Biochemist: The target is a NUDIX domain-containing protein from the Terrabacteria group: MTDPRLAALLASCVPAGTTSVSWLDGAMPLSVAAYTSPAALPDDLITSIRCVTSVGDRVLLCTNAGGSHPWPGGRREAGETHAQTAVREVHEETGWRVDPASLRPLGWLHLRHQAPRRADEASPYPDFLQVVYHGVATSRDVAEDAPWEDVDNYELECRPVSLDEARARSRQLLAYLFLDLL

The starting design is a 93-residue minibinder: SDVNLTPEQVKETKEEIEELIKEFEKMSVEAQMQIISELLKEFGGFTDDDLDKFNMNEEDNYAEVLRALVGKVANKKLLRLKNAFIALLKKYG

Structure prediction before any mutation:
């Protein structure tokens, strides 16, 4: 049953796009709706922060086992603000340092489970949210073209690319829709 | 085993891998997933549990993932990567 706070919000919003994905090798089918404007979200439903990161007139494009995406990020840790999660995750995954004062929300993703709750499900059920931010990075801990070791070894490569390249290559979870907001 | 390559040999090997990616792109999604999973495990340091965390079932971008892996591996491993890729193309082709 959808949280009443979220149900009320969804009744007042029109997604910019929808898609479906299956995580955990098909064990976690999800519907995904992208909302390309900020909203006041129930915070306890937000699992992850994503950060579209500008470097000058370019954006970071990262590639992992699931493909390319423009929004390094990850799960919130206990006690973190959205900005703290964004800054930490971008740095851990890419070596780039985002100015926290530059962070602004672009929109959000609504993800909904299409299968019965798994015994080990850690996310809110049936619905959870991810917030998409824009941030500006002004420095990197290593040279721009140097390899970077992601602590969790998830991102294979992350490099600044033109906005046109990022838009063309950012298919995951409708990410390209957020690149039009820069 | 690992082989130290000159800069010219690195470039040549990467160009050869790029030609092999063209053959990879013609294969079924299922074959692409099998090949990339094996290369990620051998050369990328991924476990099966790591791979389960990603959207490996999305139908795009496996060539981009392979290119990213090639750019990440040490140059001394490139010839071994190429040979493993050739073997996998034959196995799943």
């Amino acid at each position: 049953m959808t949280d009443p706070r979220l149900a009320a919000l969804l009744a007042s919003c029109v997604p910019a796009g929808t898609t479906s994905v299956s995580w955990l090798d098909g064990a976690m089918p999800l519907s995904v709706a992208a909302y390309t404007s900020p909203a006041a979200l129930p915070d306890d439903l937000i699992t992850s922060i994503r950060c579209v990161t500008s470097v000058g007139d370019r954006v970071l494009l990262c590639t992992n086992a699931g493909g390319s995406h423009p929004w390094p990020g990850g799960r919130r840790e206990a006690g973190e603000t959205h900005a703290q999660t964004a800054v930490r995750e971008v740095h851990e995954e890419t070596g780039w340092r985002v100015d926290p004062a530059s962070l602004r929300p672009l929109g959000w993703l609504h993800l909904r489970h299409q299968a019965p709750r798994r015994a080990d499900e850690a996310s809110p059920y049936p619905d959870f949210l991810q917030v998409v931010y824009h941030g500006v990075a002004t420095s990197r801990d290593v040279a721009e073209d140097a390899p970077w070791e992601d602590v969790d070894n998830y991102e294979l490569e992350c490099r600044p690319v033109s906005l046109d390249e990022a838009r063309a290559r950012s298919r995951q979870l409708l990410a390209y829709l957020f690149l039009d907001l820069l | 085993s690992d082989v130290n390559l000159t800069p010219e040999q690195v470039k040549e090997t990467k160009e050869e891998i790029e030609e092999l990616i063209k053959e990879f792109e013609k294969m079924s999604v299922e074959a692409q997933m099998q090949i990339i999973s094996e290369l990620l495990k051998e050369f990328g340091g991924f476990t099966d549990d790591d791979l389960d965390k990603f959207n490996m079932n999305e139908e795009d971008n496996y060539a981009e993932v392979l290119r990213a892996l090639v750019g990440k591996v040490a140059n001394k491993k490139l010839l071994r990567l190429k040979n493993a890729f050739i073997a996998l193309l034959k196995k799943y082709g």

Where do they meet?

Structural biologist: Binder helices 2 and 4 and nearby loops cover two target stretches, Thr63 to Ser68 and Asn153 to Leu156, with target Asp25 and Arg169 also close. Both the structures and the changes in binding come from computation rather than measurement.

Biochemist: The first variant changes binder Lys53 to Met and Ala68 to Glu. Lys53 has no steady contact, while Ala68 rests against target Thr63 and Leu156. Does it gain or lose affinity?

Structural biologist: It loses a great deal of predicted affinity, and no reliable binding arrangement emerges. Glutamate may be too large and charged for alanine's spot, though the substitutions aren't separated.

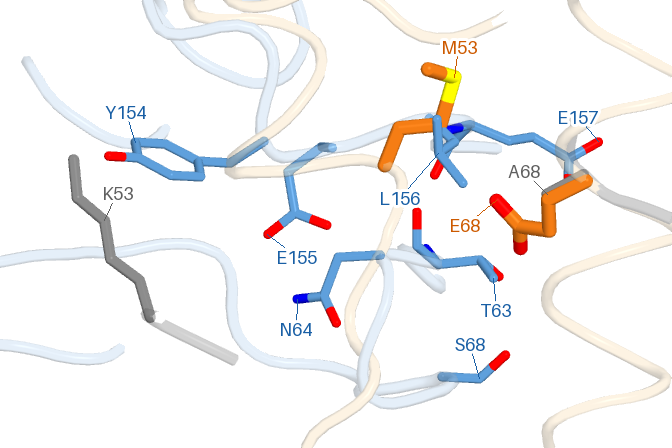
Ala68 to Glu and Lys53 to Met, overlaid on the earlier pose near target Thr63 and Leu156, with old side chains gray, new ones orange and target residues blue. Only one of the repeated predictions is pictured each time, with dashes for its possible hydrogen bonds; the description keeps to bonds found in a majority of the models.

Biochemist: At the same binder positions, is Lys53 to Leu with Ala68 to Leu better, worse or the same?

Structural biologist: Far worse in the prediction, again without a dependable placement. Leucine is uncharged, so bulk at position 68 could explain both results.

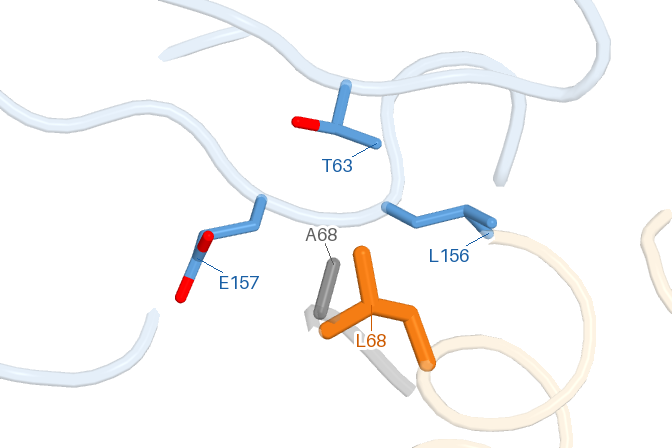
Ala68 to Leu, beside target Thr63, Leu156 and Glu157.

Biochemist: Binder Phe54 lies against target Asn64, Ala65 and Tyr154. Is Phe54 to Asp, with Ala68 to Leu, likely to make the binder stickier?

Structural biologist: No, it is predicted to be far less sticky, and its position is uncertain. Enlarging Ala68 remains suspect, but putting a charge where a ring sat may also cost something.

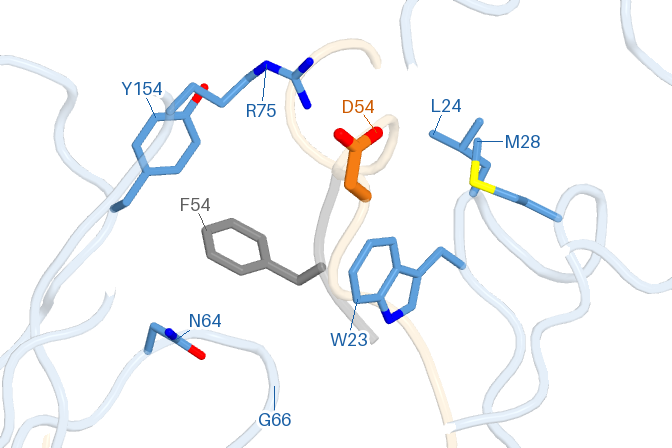
Phe54 to Asp, overlaid on the earlier pose near target Asn64 and Tyr154.

Biochemist: Does Phe54 to Trp alone make a stronger binder?

Structural biologist: No, a weaker one is predicted, with no clear docking. The larger ring probably fits poorly between these target loops.

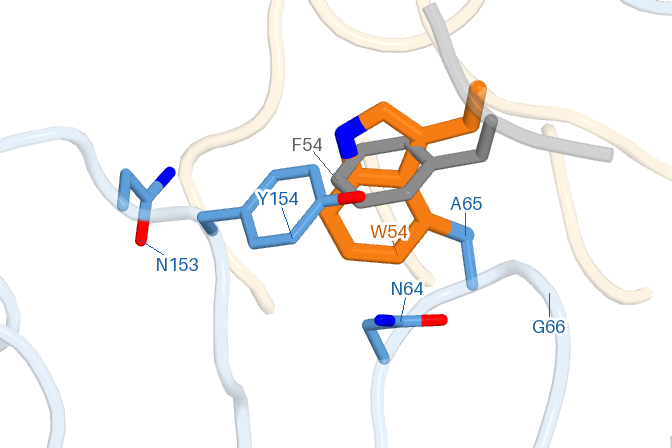
Phe54 to Trp, beside target Asn64, Ala65 and Tyr154.

Biochemist: Where does Phe54 to Ala stand relative to the start?

Structural biologist: About level in predicted binding, so the start remains the working design. Alanine touches only target Ala65, which suggests the ring is dispensable here.

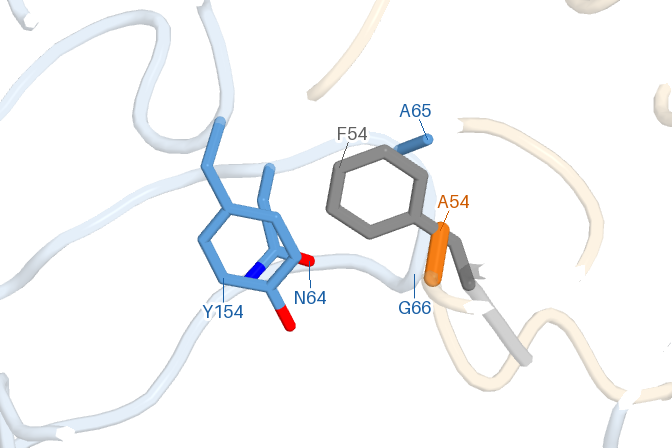
Phe54 to Ala, beside target Asn64, Ala65 and Tyr154.

Biochemist: Binder Gly44, in helix 2, makes a backbone hydrogen bond to target Asn153. Is Gly44 to Arg with Phe54 to Met worth pursuing?

Structural biologist: Yes, it is predicted to bind better and becomes the working design. Arg44 forms a salt bridge with target Glu149, hydrogen-bonds to Asn153 and leans on Leu156, while Met54 keeps phenylalanine's partners. Binder Phe46 and Asp50 now reach target Tyr154, though binder Glu64 and Lys72 lose hydrogen bonds.

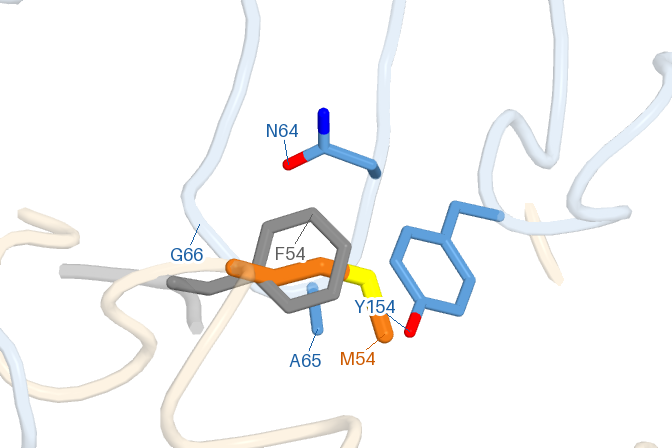
Phe54 to Met, beside target Asn64, Ala65 and Tyr154.

Biochemist: Does trimming that arginine, Arg44 to Ala, gain or lose affinity?

Structural biologist: It loses predicted affinity. Alanine only grazes target Asn153 and Leu156, the salt bridge disappears, and binder Phe46 and Asp50 leave target Tyr154. Reaching this loop seems to take a long side chain, and Arg44 stays.

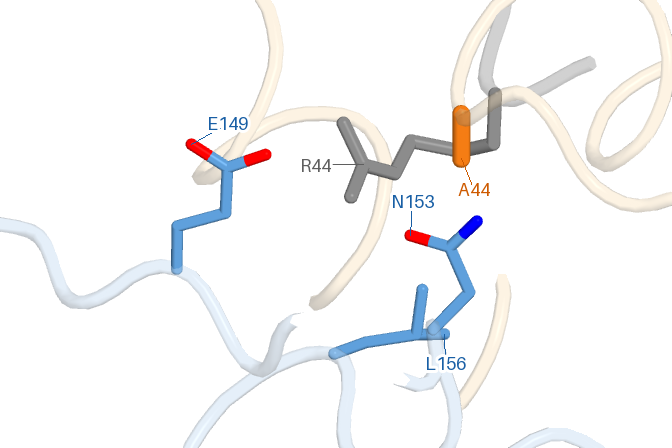
Arg44 to Ala, beside target Glu149, Asn153 and Leu156.

Biochemist: Binder Leu40 sits against target Ala65 and Leu156, and binder Glu59 against target Gly67. Is Leu40 to Val with Glu59 to Phe better, worse or the same?

Structural biologist: Far worse as modelled, with no trustworthy complex to inspect. Valine may leave a hydrophobic gap, or phenylalanine may crowd the target loop.

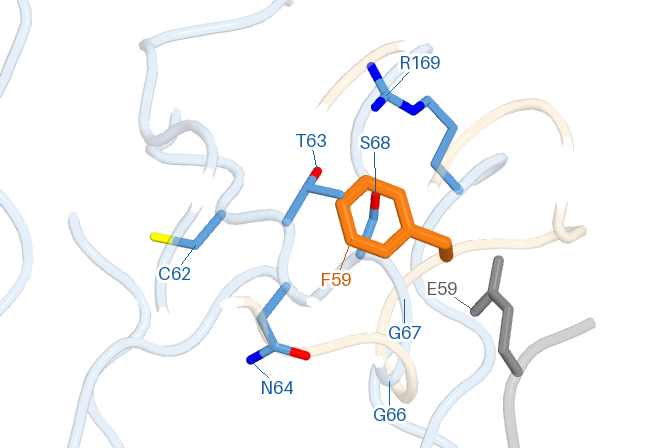
Glu59 to Phe, overlaid on the earlier pose near target Gly67, Ser68 and Arg169.

Biochemist: In the binder's loop, Met54 touches target Asn64, Ala65 and Tyr154, and Asn55 touches target Trp23. Is Met54 to Phe with Asn55 to Gln likely to be stickier?

Structural biologist: Yes, it is expected to be stickier, and both substitutions carry forward. Phe54 keeps the same partners, while Gln55 adds a hydrogen bond to target Trp23. Glutamine's extra reach may help, but the ring could contribute too.

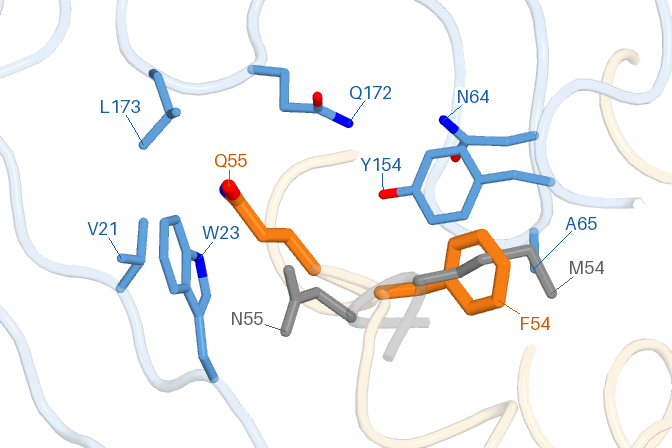
Met54 to Phe and Asn55 to Gln, beside target Trp23, Ala65 and Tyr154.

Biochemist: Binder Arg44 now engages target Glu149 and Asn153, with Phe54 placed as before. Does Arg44 to Lys with Phe54 to Lys bind more strongly?

Structural biologist: No, predicted binding is far weaker, and the binder shifts. Lys44 retains the salt bridge to target Glu149, but Lys54 keeps only target Ala65. Charge at position 54 looks the likelier problem.

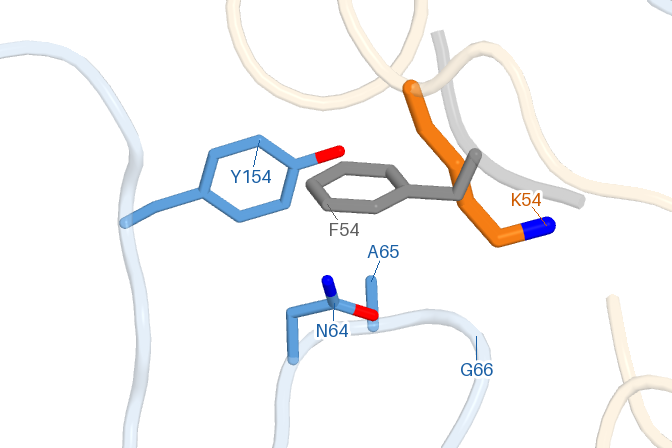
Phe54 to Lys, beside target Asn64, Ala65 and Tyr154.

Biochemist: Binder Asp52, in helix 3, shares a backbone hydrogen bond with target Leu24 and lies near target Asp25. Where does Asp52 to Ala stand?

Structural biologist: Ahead of the working design in predicted binding, so it is kept. Alanine preserves the backbone bond and nestles against target Leu24. Removing the repulsion between neighboring negative charges probably helps.

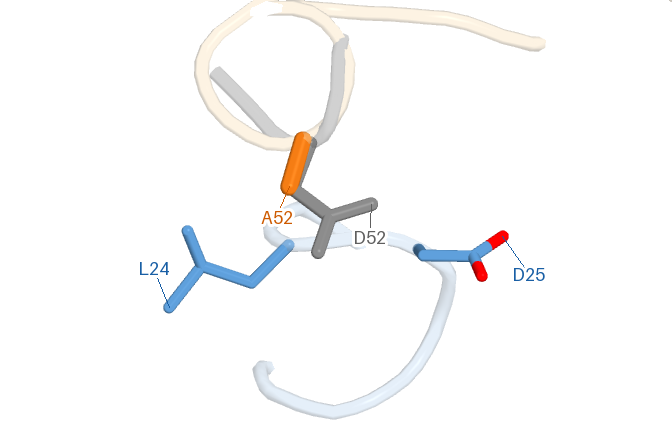
Asp52 to Ala, beside target Leu24 and Asp25.

Biochemist: Binder Gln55 now touches target Trp23, Gln172 and Leu173. Binder Glu58 touches target Val21 and Gln172 and hydrogen-bonds to Leu173's backbone. Is Gln55 to His with Glu58 to Asp worth pursuing?

Structural biologist: Not for binding, which is predicted to be about unchanged, so neither is kept. His55 hydrogen-bonds to target Trp23, while the shorter Asp58 scarcely reaches the target. The effects may cancel, or both may be small.

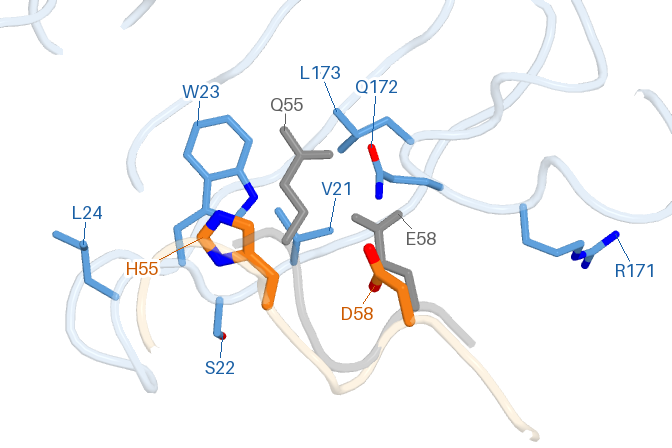
Gln55 to His and Glu58 to Asp, beside target Val21, Trp23, Gln172 and Leu173.

Biochemist: Binder Met56 rests on target Ala65. Does Met56 to Leu gain or lose affinity?

Structural biologist: It loses computed affinity. Leucine makes no lasting target contact, and neighboring loop contacts rearrange. Methionine's longer, flexible chain apparently reaches where a branched one cannot.

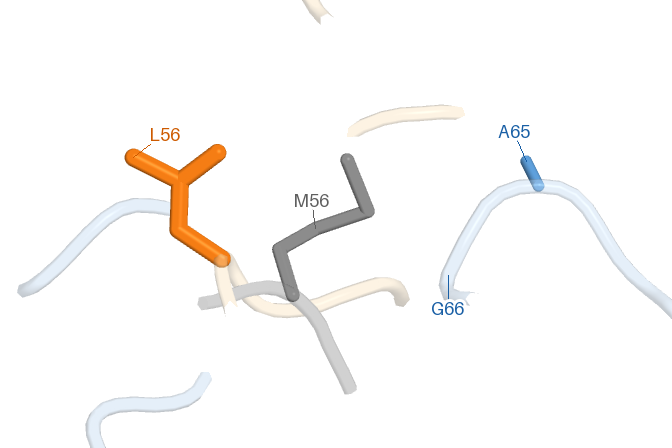
Met56 to Leu, beside target Ala65 and Gly66.

Biochemist: Neither binder Ser37, in helix 2, nor Asp60, in the loop, touches the target consistently. Is Ser37 to Lys with Asp60 to Val better, worse or the same?

Structural biologist: Better in the prediction, and both join the working design. Val60 settles against target Gly66, while Lys37 finds no steady partner. A nonpolar side chain covering that glycine is a plausible reason, though its effect isn't isolated.

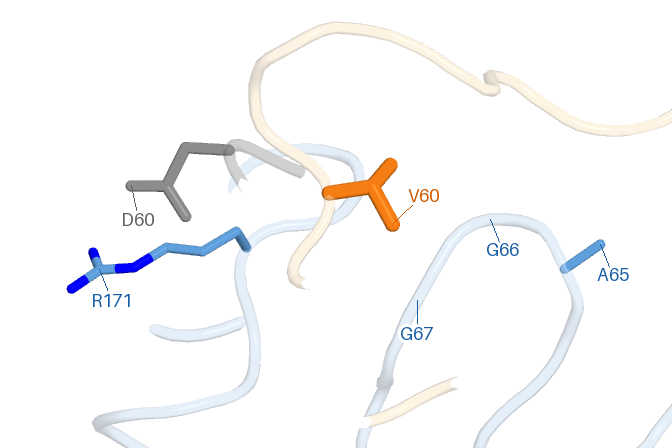
Asp60 to Val, beside target Ala65, Gly66 and Gly67.

Biochemist: Binder Glu64 hydrogen-bonds to target Ser68 and forms a salt bridge with target Arg169, and binder Met56 still touches target Ala65. Is Met56 to Glu with Glu64 to Gln likely to be stickier?

Structural biologist: No, it is expected to be far less sticky. Glu56 brings negative charge near target Asp25. Gln64 hydrogen-bonds to target Arg169 but loses the salt bridge and the Ser68 bond. Either substitution could hurt.

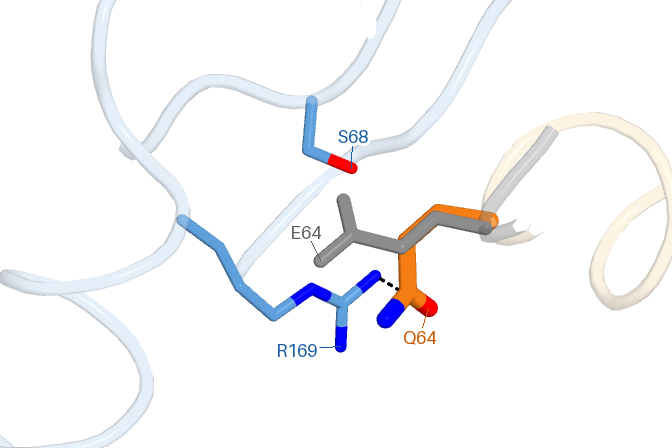
Glu64 to Gln, beside target Ser68 and Arg169.

Biochemist: In binder helix 4, Val65 contacts target Ala65, and Leu69 contacts target Leu156. Is Val65 to Asn with Leu69 to Ser a stronger binder?

Structural biologist: No, it is predicted to be far weaker and cannot be placed reliably. Polar side chains probably spoil this hydrophobic face, or the packing of the helix itself.

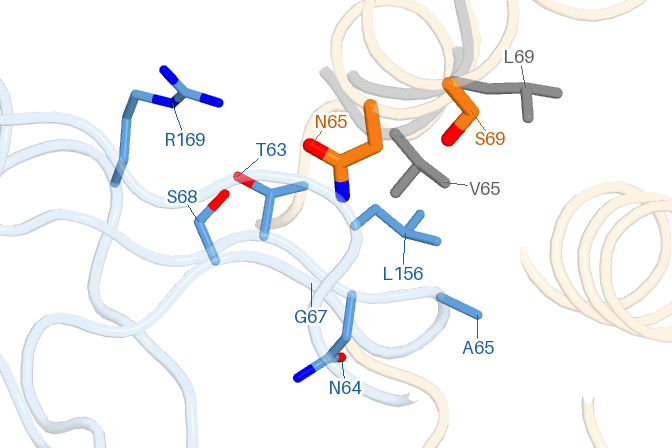
Val65 to Asn and Leu69 to Ser, beside target Ala65 and Leu156.

Biochemist: Binder Val3 has no regular target contact, while Arg44 now hydrogen-bonds to target Asn153 and touches Leu156. Where does Val3 to Glu with Arg44 to Lys stand?

Structural biologist: Level in modelled binding, so the working design stays. Lysine makes the same contacts as arginine, which strengthens the suspicion that Lys54 caused the earlier double-lysine loss.

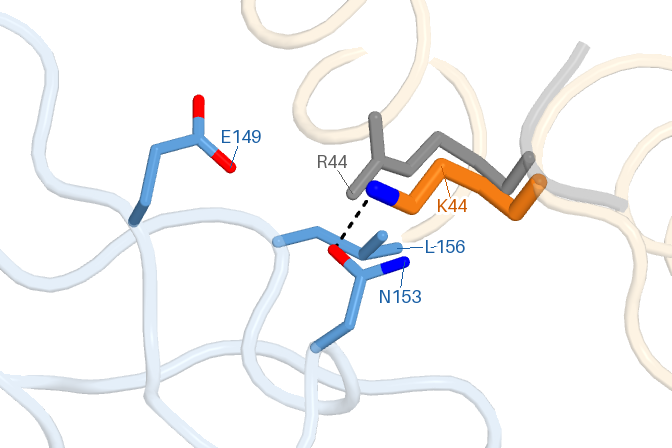
Arg44 to Lys, beside target Glu149, Asn153 and Leu156.

Biochemist: Binder Glu23, in helix 1, lacks a steady target partner. Binder Gln55 now touches target Val21 and hydrogen-bonds to Ser22's backbone. Is Glu23 to Lys with Gln55 to Gly worth pursuing?

Structural biologist: Not for binding; the prediction is about the same, and neither is adopted. Lys23 also lacks a partner, and Gly55 merely brushes target Trp23 and Gly66. Glutamine's contacts seem to matter little in this setting.

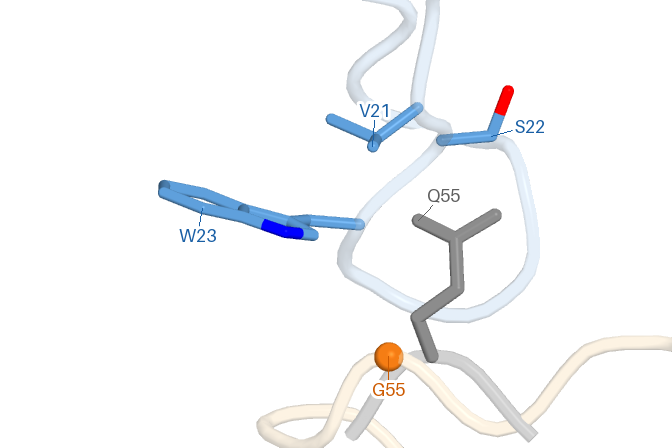
Gln55 to Gly, beside target Val21, Ser22 and Trp23.

Biochemist: Which design is best overall?

Structural biologist: The one carrying Ser37 to Lys, Gly44 to Arg, Asp52 to Ala, Asn55 to Gln and Asp60 to Val: SDVNLTPEQVKETKEEIEELIKEFEKMSVEAQMQIIKELLKEFRGFTDDDLAKFQMNEEVNYAEVLRALVGKVANKKLLRLKNAFIALLKKYG

It is predicted to bind far better than the start, with a confidently modelled interface.

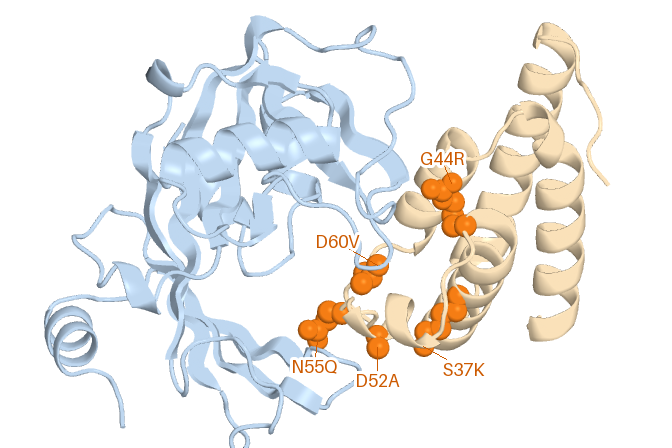
The final complex, with the target pale blue, the binder pale orange and side chains that differ from the start as orange spheres.

Biochemist: So what does this target want from a binder?

Structural biologist: The predictions favor a close-fitting hydrophobic face over target Ala65 and Leu156, built from binder Leu40, Met56, Val65 and Leu69, with a small Ala68. Of these, only Met56 is varied alone. They also favor a long, positive arginine or lysine at binder position 44, reaching target Asn153, and alanine over aspartate at 52. Paired substitutions suggest keeping binder Val60 against target Gly66 and binder Glu64 opposite target Arg169. Binder position 54 accepts phenylalanine, alanine and apparently methionine, while 55 seems permissive.

On the binder, the predictions argue against tryptophan at 54, leucine at 56 and negative charge near target Asp25. Less directly, they disfavor charge at 54, bulk at 68 and polar side chains at 65 and 69.